Side-chain choices in a minibinder for a hemimethylated DNA-binding domain

A loop proline, with a rigid ring to pack against and a backbone carbonyl that can accept a hydrogen bond, is the landmark of this binding site. It belongs to the target, a hemimethylated DNA-binding domain-containing protein from Tylenchina, shown here as what may be a single domain.

Target sequence: MFSINKFNNFTASNTPRDPRPPHIKFRVGDIVYHKLNKYRGVIIGWDTQANAPEFWLSKVRGSKKERDDTGPNYAVLIDTRFRAVPQLGYVMEKNIERVEETSKIYHPLVNKYFERYNPVDATYIPRPYLRQVYPND

Starting 69-residue minibinder: SEEEAADLRIAQTLVRIVKRYLARGDIPERRKLRFARNNLGLLVGLFPAGSPAARALIAERRAVLRRLQ

In silico complex, binder last:
Amino acid sequence: MFSINKFNNFTASNTPRDPRPPHIKFRVGDIVYHKLNKYRGVIIGWDTQANAPEFWLSKVRGSKKERDDTGPNYAVLIDTRFRAVPQLGYVMEKNIERVEETSKIYHPLVNKYFERYNPVDATYIPRPYLRQVYPND
Amino acid sequence: SEEEAADLRIAQTLVRIVKRYLARGDIPERRKLRFARNNLGLLVGLFPAGSPAARALIAERRAVLRRLQ
């Protein structure tokens, strides 16, 4: 059961995201590549548009074009083979693409969100609590 | 709870890794601190508010913020 909390930034949600909006391109558990920052990662959540504190947006999304983007944003566990410190990315949909590689994602948080990796589909299977937030992914 | 205990162990691992990163002498001090500040900020949000895991990450982030001042 999800508790009500007042911090619903960076894809956090106290309620199920149901129905799934048709314009959201990627799903929780998808392995993606960030075209600009050159890393692979696994999606742990999405927002229909950027939902982050203003101080973060002003610092990270400095250009008017980036701040005016209204497309989906994703929380991504960044594979530690691409970044030395375990990182979470919060990225615009336009900057990521799905890859056909079957390689697993290395990150300390993977097992918090995912119960297993499906090598046939090259996707991670969310744990039940994460499926409750994203029931149609 | 068992879930809270597992979360805390993950958060403690993340804190340990960040501290090791900050102890590197080959990276400019303010660059490391800014990176840690931003990364910890996002990581806190992955755990329930008020949880032991969130508190552990917040405590480390506060220490980083103090060093940046």

All structures and shifts in binding here come from computation, not experiment.

That proline is target Pro86. The binder's first helix meets it with Leu14 and Ile17, and the second helix with Asn39. Other binder residues reach the neighbouring Val85 and Gln87, and a further stretch of the target comprising Pro108, Leu109 and Lys112. Each candidate is made from, and compared with, the baseline, meaning the best design so far.

1. Problem: What does D7M+R61V do, replacing a charged residue in each of the binder's first and third helices? Solution: Predicted binding is weaker. Binder Asp7 forms a salt bridge with target Lys112, whereas Arg61 has no consistent target contact. The candidate cannot be placed reliably on the target. Neutral methionine cannot keep the salt bridge, a plausible cause, but the effects of the two mutations are not separated.

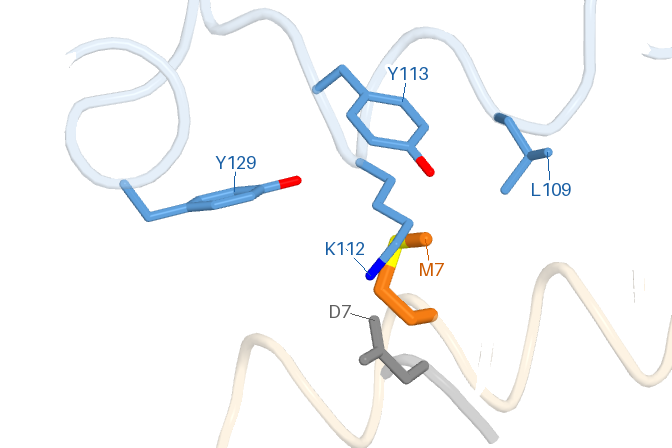
D7M laid onto the earlier design's pose near target Leu109, Lys112, Tyr113 and Tyr129, with the old side chain gray, the new one orange and target residues blue. In every panel, a dashed line is a polar contact in that particular model; the text goes by what most predictions agree on, which may be fewer bonds.

2. Problem: How does the binder fare with a histidine in each of its first two helices, D7H+F35H? Solution: It underperforms in silico. In the baseline, Asp7 pairs with target Lys112 and Phe35 rests against target Val85 and Gln87; the new contacts are too uncertain to describe. Histidine lacks aspartate's negative charge and is more polar than phenylalanine, so either mutation could contribute.

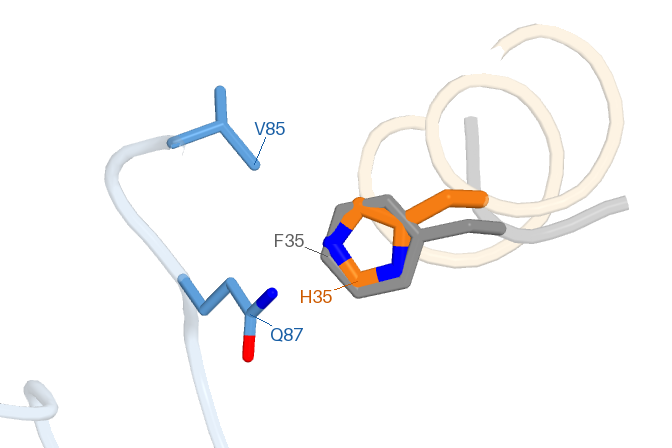
F35H beside target Val85 and Gln87.

3. Problem: What follows from F47D, in the loop after the binder's second helix? Solution: Predicted binding is far weaker. Binder Phe47 lies against target Leu109 and Lys112, and no dependable arrangement emerges with Asp47. An acid might seem a natural partner for lysine, but lysine also has a long hydrocarbon stem. Together with the leucine, that probably makes a surface better suited to a nonpolar ring.

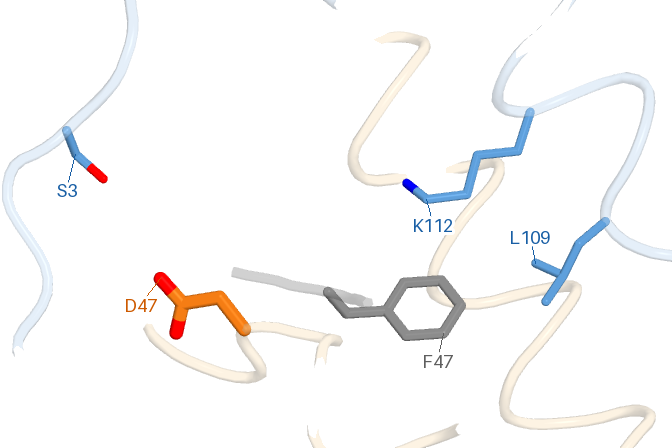
F47D laid onto the earlier design's pose, with target Ser3, Leu109 and Lys112.

4. Problem: Does N39V, a polar-to-nonpolar exchange in the second helix, make a difference? Solution: Predicted binding is about the same, and the baseline stays. Binder Asn39 hydrogen-bonds to the backbone of target Pro86, while Val39 leans on target Val85 instead. The new packing may offset the lost bond, or the bond may be worth little.

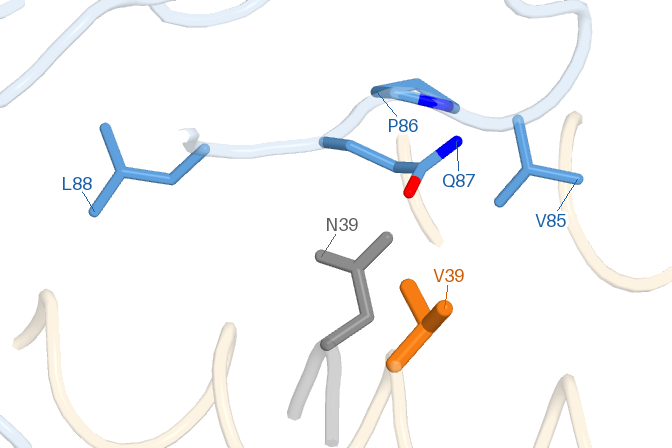
N39V with target Val85, Pro86, Gln87 and Leu88.

5. Problem: What happens when L46W enlarges a side chain at the end of the second helix? Solution: The candidate underperforms the baseline in silico. Binder Leu46 only grazes target Leu88, Leu109, Lys112 and Tyr113, which might suggest room to fill. The tryptophan variant has no trustworthy placement, however, so a poor fit for its broad, rigid ring is only a possible explanation.

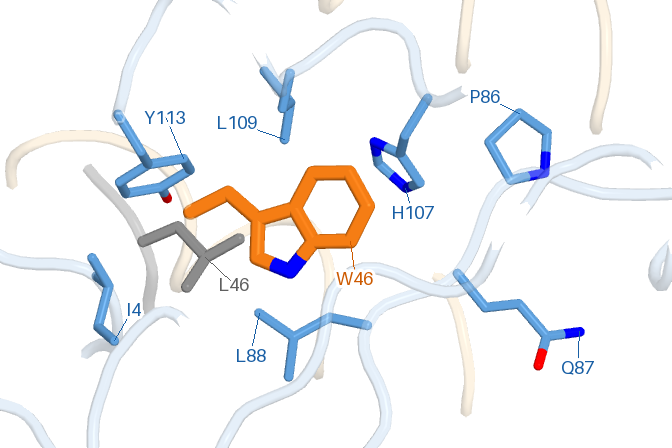
L46W among target Ile4, Pro86, Gln87, Leu88, His107, Leu109 and Tyr113.

6. Problem: How does F47L, which keeps this binder loop position nonpolar, compare? Solution: Binding is predicted to be weaker. Phe47 covers target Leu109 and Lys112, but where Leu47 would sit is unresolved. The penalty is milder than with aspartate, suggesting that hydrophobicity supplies part of what this position needs and the ring's size or flatness supplies more.

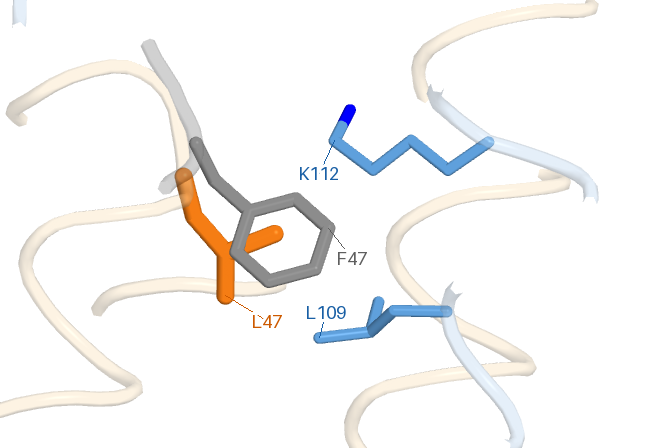
F47L next to target Leu109 and Lys112.

7. Problem: What comes of exchanging isomers in the first helix, with I17L? Solution: This candidate outperforms the baseline by a wide margin in silico and replaces it. Binder Ile17 contacts target Pro86, while Leu17 reaches both Pro86 and Pro108. Leucine branches one carbon farther from the backbone, which probably lets the same volume bridge the two proline rings. Its greater preference for helices may also help.

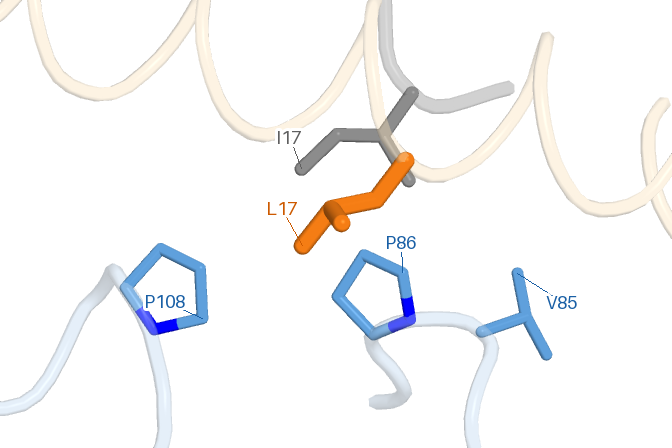
I17L with target Val85, Pro86 and Pro108.

8. Problem: With Leu17 in place, what does L46D do at the end of the second helix? Solution: It roughly ties in silico and is not kept. In this baseline, binder Leu46 sits against target Leu88. Asp46 instead meets target Phe7 and Leu109 and hydrogen-bonds to Tyr113. The binder also shifts, parting its Asn39 from target Gln87 and its Leu42 from target Phe10, so gains and losses appear to cancel.

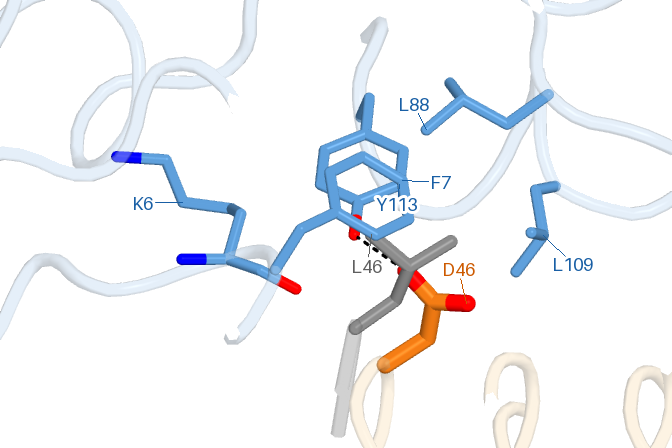
L46D with target Lys6, Phe7, Leu88, Leu109 and Tyr113.

9. Problem: What is the effect of G50I, in the loop between the binder's second and third helices? Solution: Predicted binding becomes much weaker. Gly50 has no persistent contact with the target, and the variant finds no convincing position, so contacts do not explain the result. Glycine permits backbone angles that isoleucine resists, and the loop carrying binder Phe47 may depend on them.

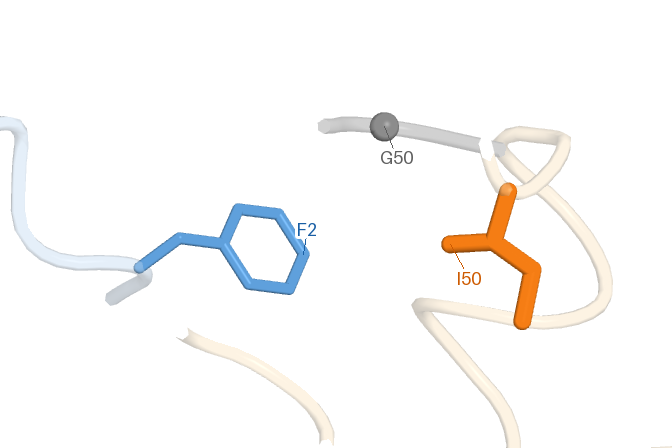
G50I laid onto the earlier design's pose, with target Phe2.

10. Problem: How does the first helix respond to the unbranched side chain of L14M? Solution: The candidate underperforms badly in silico. Binder Leu14 touches target Pro86, Pro108 and Leu109; Met14 keeps the last two but loses Pro86. As at position 17, spanning both target loops seems to matter, and a flexible side chain of similar size need not achieve it.

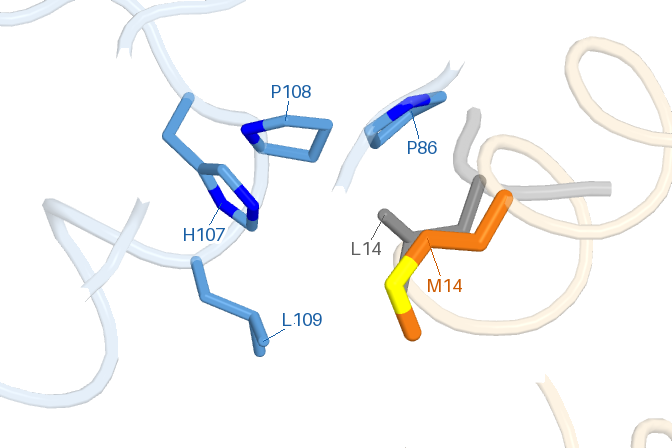
L14M with target Pro86, His107, Pro108 and Leu109.

11. Problem: What about I10P, one turn earlier in the same helix? Solution: Much weaker binding is predicted. Binder Ile10 nestles against target Pro108 and Leu109, whereas the proline variant yields no reliable complex. Proline lacks the backbone NH needed for helical hydrogen bonding, so it probably distorts the helix as well as removing nonpolar surface.

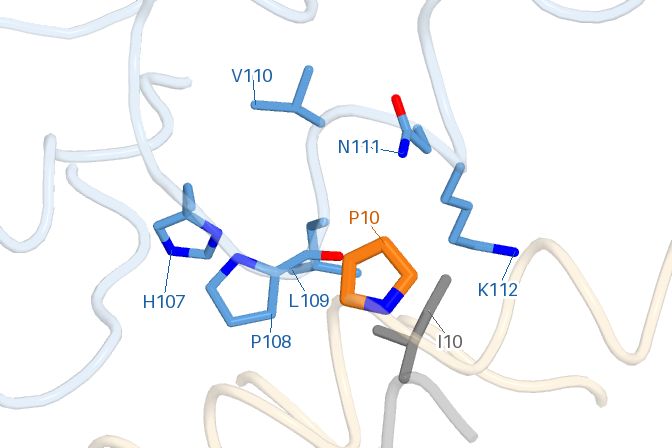
I10P laid onto the earlier design's pose, with target His107 through Lys112.

12. Problem: What results from the isomer exchange L42I in the second helix? Solution: Predicted binding is far stronger, making this the new baseline. Binder Leu42 contacts target Phe10, while Ile42 settles on target Leu88. Meanwhile binder Leu46 trades target Leu88 for Ile4, and binder Phe35 loses target Gln87. Branching near the backbone may fit Leu88 better, though several contacts move together. Position 17 favors the opposite exchange, so the choice of isomer evidently depends on local shape.

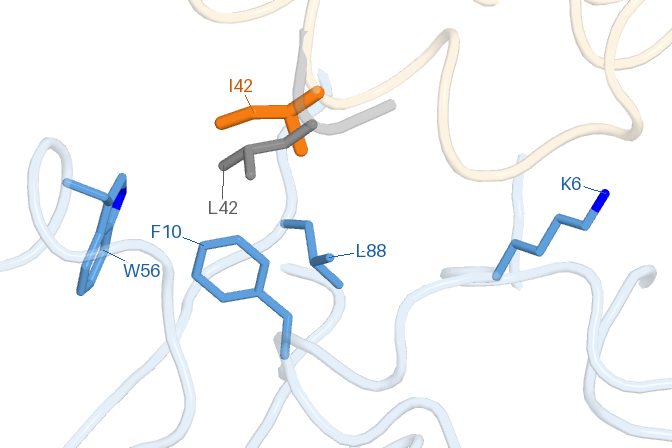
L42I with target Lys6, Phe10, Trp56 and Leu88.

13. Problem: How does I10V+F35L fare, trimming a side chain in each of the first two helices? Solution: It underperforms heavily in silico. Binder Ile10 now reaches target Pro108, Leu109 and Lys112, but Val10 retains only Leu109. Leu35 touches target Val85 just as Phe35 does. Elsewhere, binder Asn39 gains target Val85 and binder Leu46 loses target Ile4. The shorter reach at position 10 is a plausible cause, although neither mutation is tested alone.

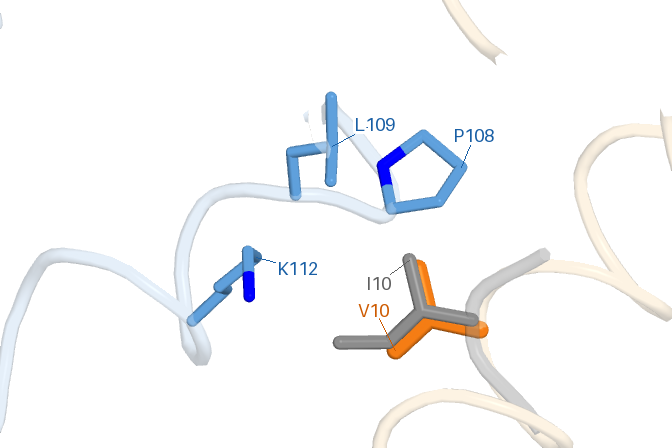
I10V with target Pro108, Leu109 and Lys112.

14. Problem: What happens when F35S+N38F moves an aromatic ring one turn along the second helix? Solution: The pair outperforms the baseline in silico, and both mutations are carried forward. Binder Ser35 only brushes target Val85, which Phe35 packs against. Asn38 has no regular partner, but Phe38 lies against target Trp56 and Lys59, where an indole and a lysine stem offer suitable surfaces for a ring. Binder Val18, Tyr21 and Asn39 gain target Pro86, Ala84 and Val85, respectively, while Asn39 gives up its hydrogen bond to the Pro86 backbone. The wider packing probably outweighs the losses, but the credit belongs to the pair.

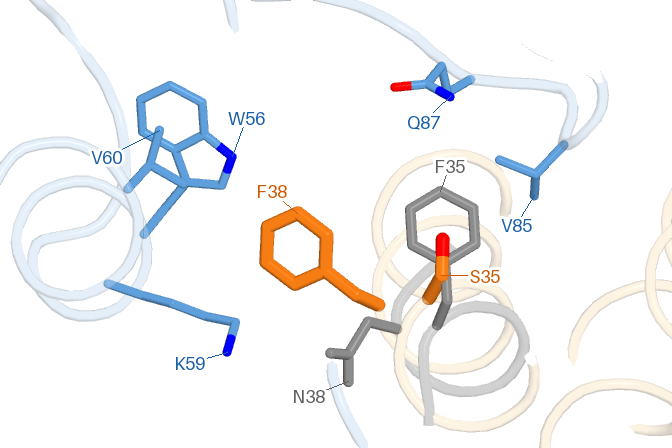
F35S+N38F with target Trp56, Lys59, Val60, Val85 and Gln87.

15. Problem: What does N39D, a change of charge with little change of shape, do in the second helix? Solution: Predicted binding is far weaker. Binder Asn39 contacts target Val85 and Gln87, and Asp39 keeps only Val85. Valine is tolerated here on an earlier baseline, also touching just Val85, so the likelier problem is the cost of partly burying a charge without a partner.

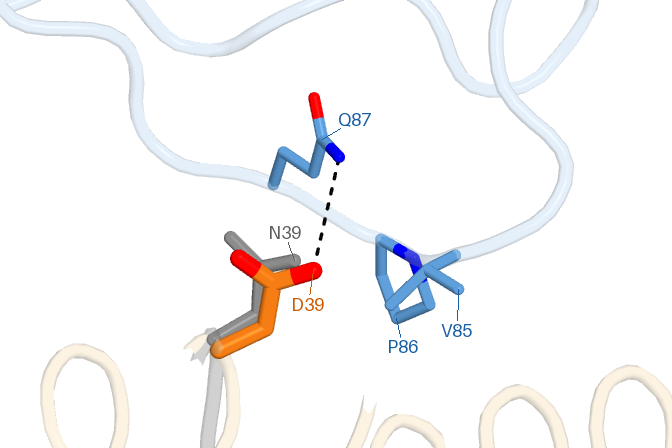
N39D with target Val85, Pro86 and Gln87.

16. Problem: Does it matter if Y21F removes a hydroxyl from the first helix? Solution: The candidate runs about level in silico, and the baseline is retained. Binder Tyr21 and Phe21 both rest on target Ala84 and Val85, suggesting that the ring does the work and the hydroxyl adds little.

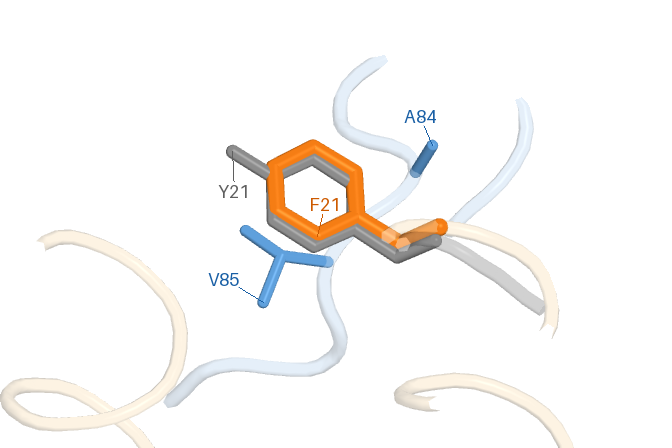
Y21F beside target Ala84 and Val85.

The best design overall is candidate 14, which carries I17L+F35S+N38F+L42I relative to the start. Its predicted binding is far stronger than that of the starting design, and its interface is modelled with confidence.

Final sequence: SEEEAADLRIAQTLVRLVKRYLARGDIPERRKLRSARFNLGILVGLFPAGSPAARALIAERRAVLRRLQ

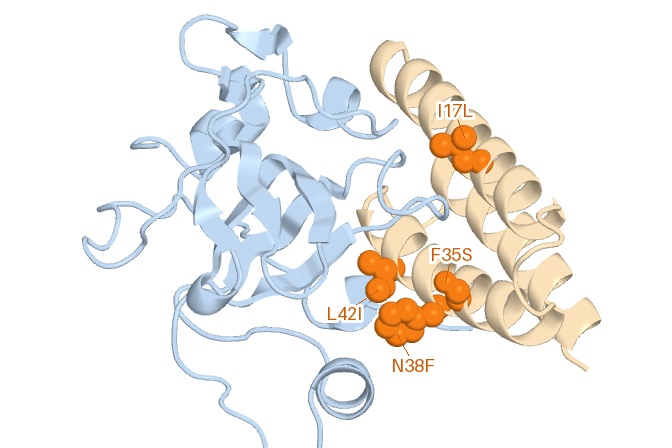
The whole final complex, with the target pale blue, the binder pale orange and side chains that differ from the start as orange spheres.

What, then, does this target want? The predictions favor a closely fitted nonpolar face across its Pro86 and Pro108. Leucines at binder positions 14 and 17 span both rings, supported by Thr13, Val18 and Leu43. Binder Ile10 and the aromatic Phe47 cover target Leu109 and Lys112, and Asp7 supplies a salt bridge to that lysine, though its individual worth is untested.

Around this core, the predictions favor isoleucine at binder position 42 against target Leu88, and Phe38, together with Ser35, reaching target Trp56 and Lys59. Either tyrosine or phenylalanine serves at binder position 21, and a small neutral side chain suits position 39. They disfavor aspartate at binder positions 39 and 47, leucine at 47, tryptophan at 46, methionine at 14, proline at 10 and isoleucine in place of the loop's Gly50.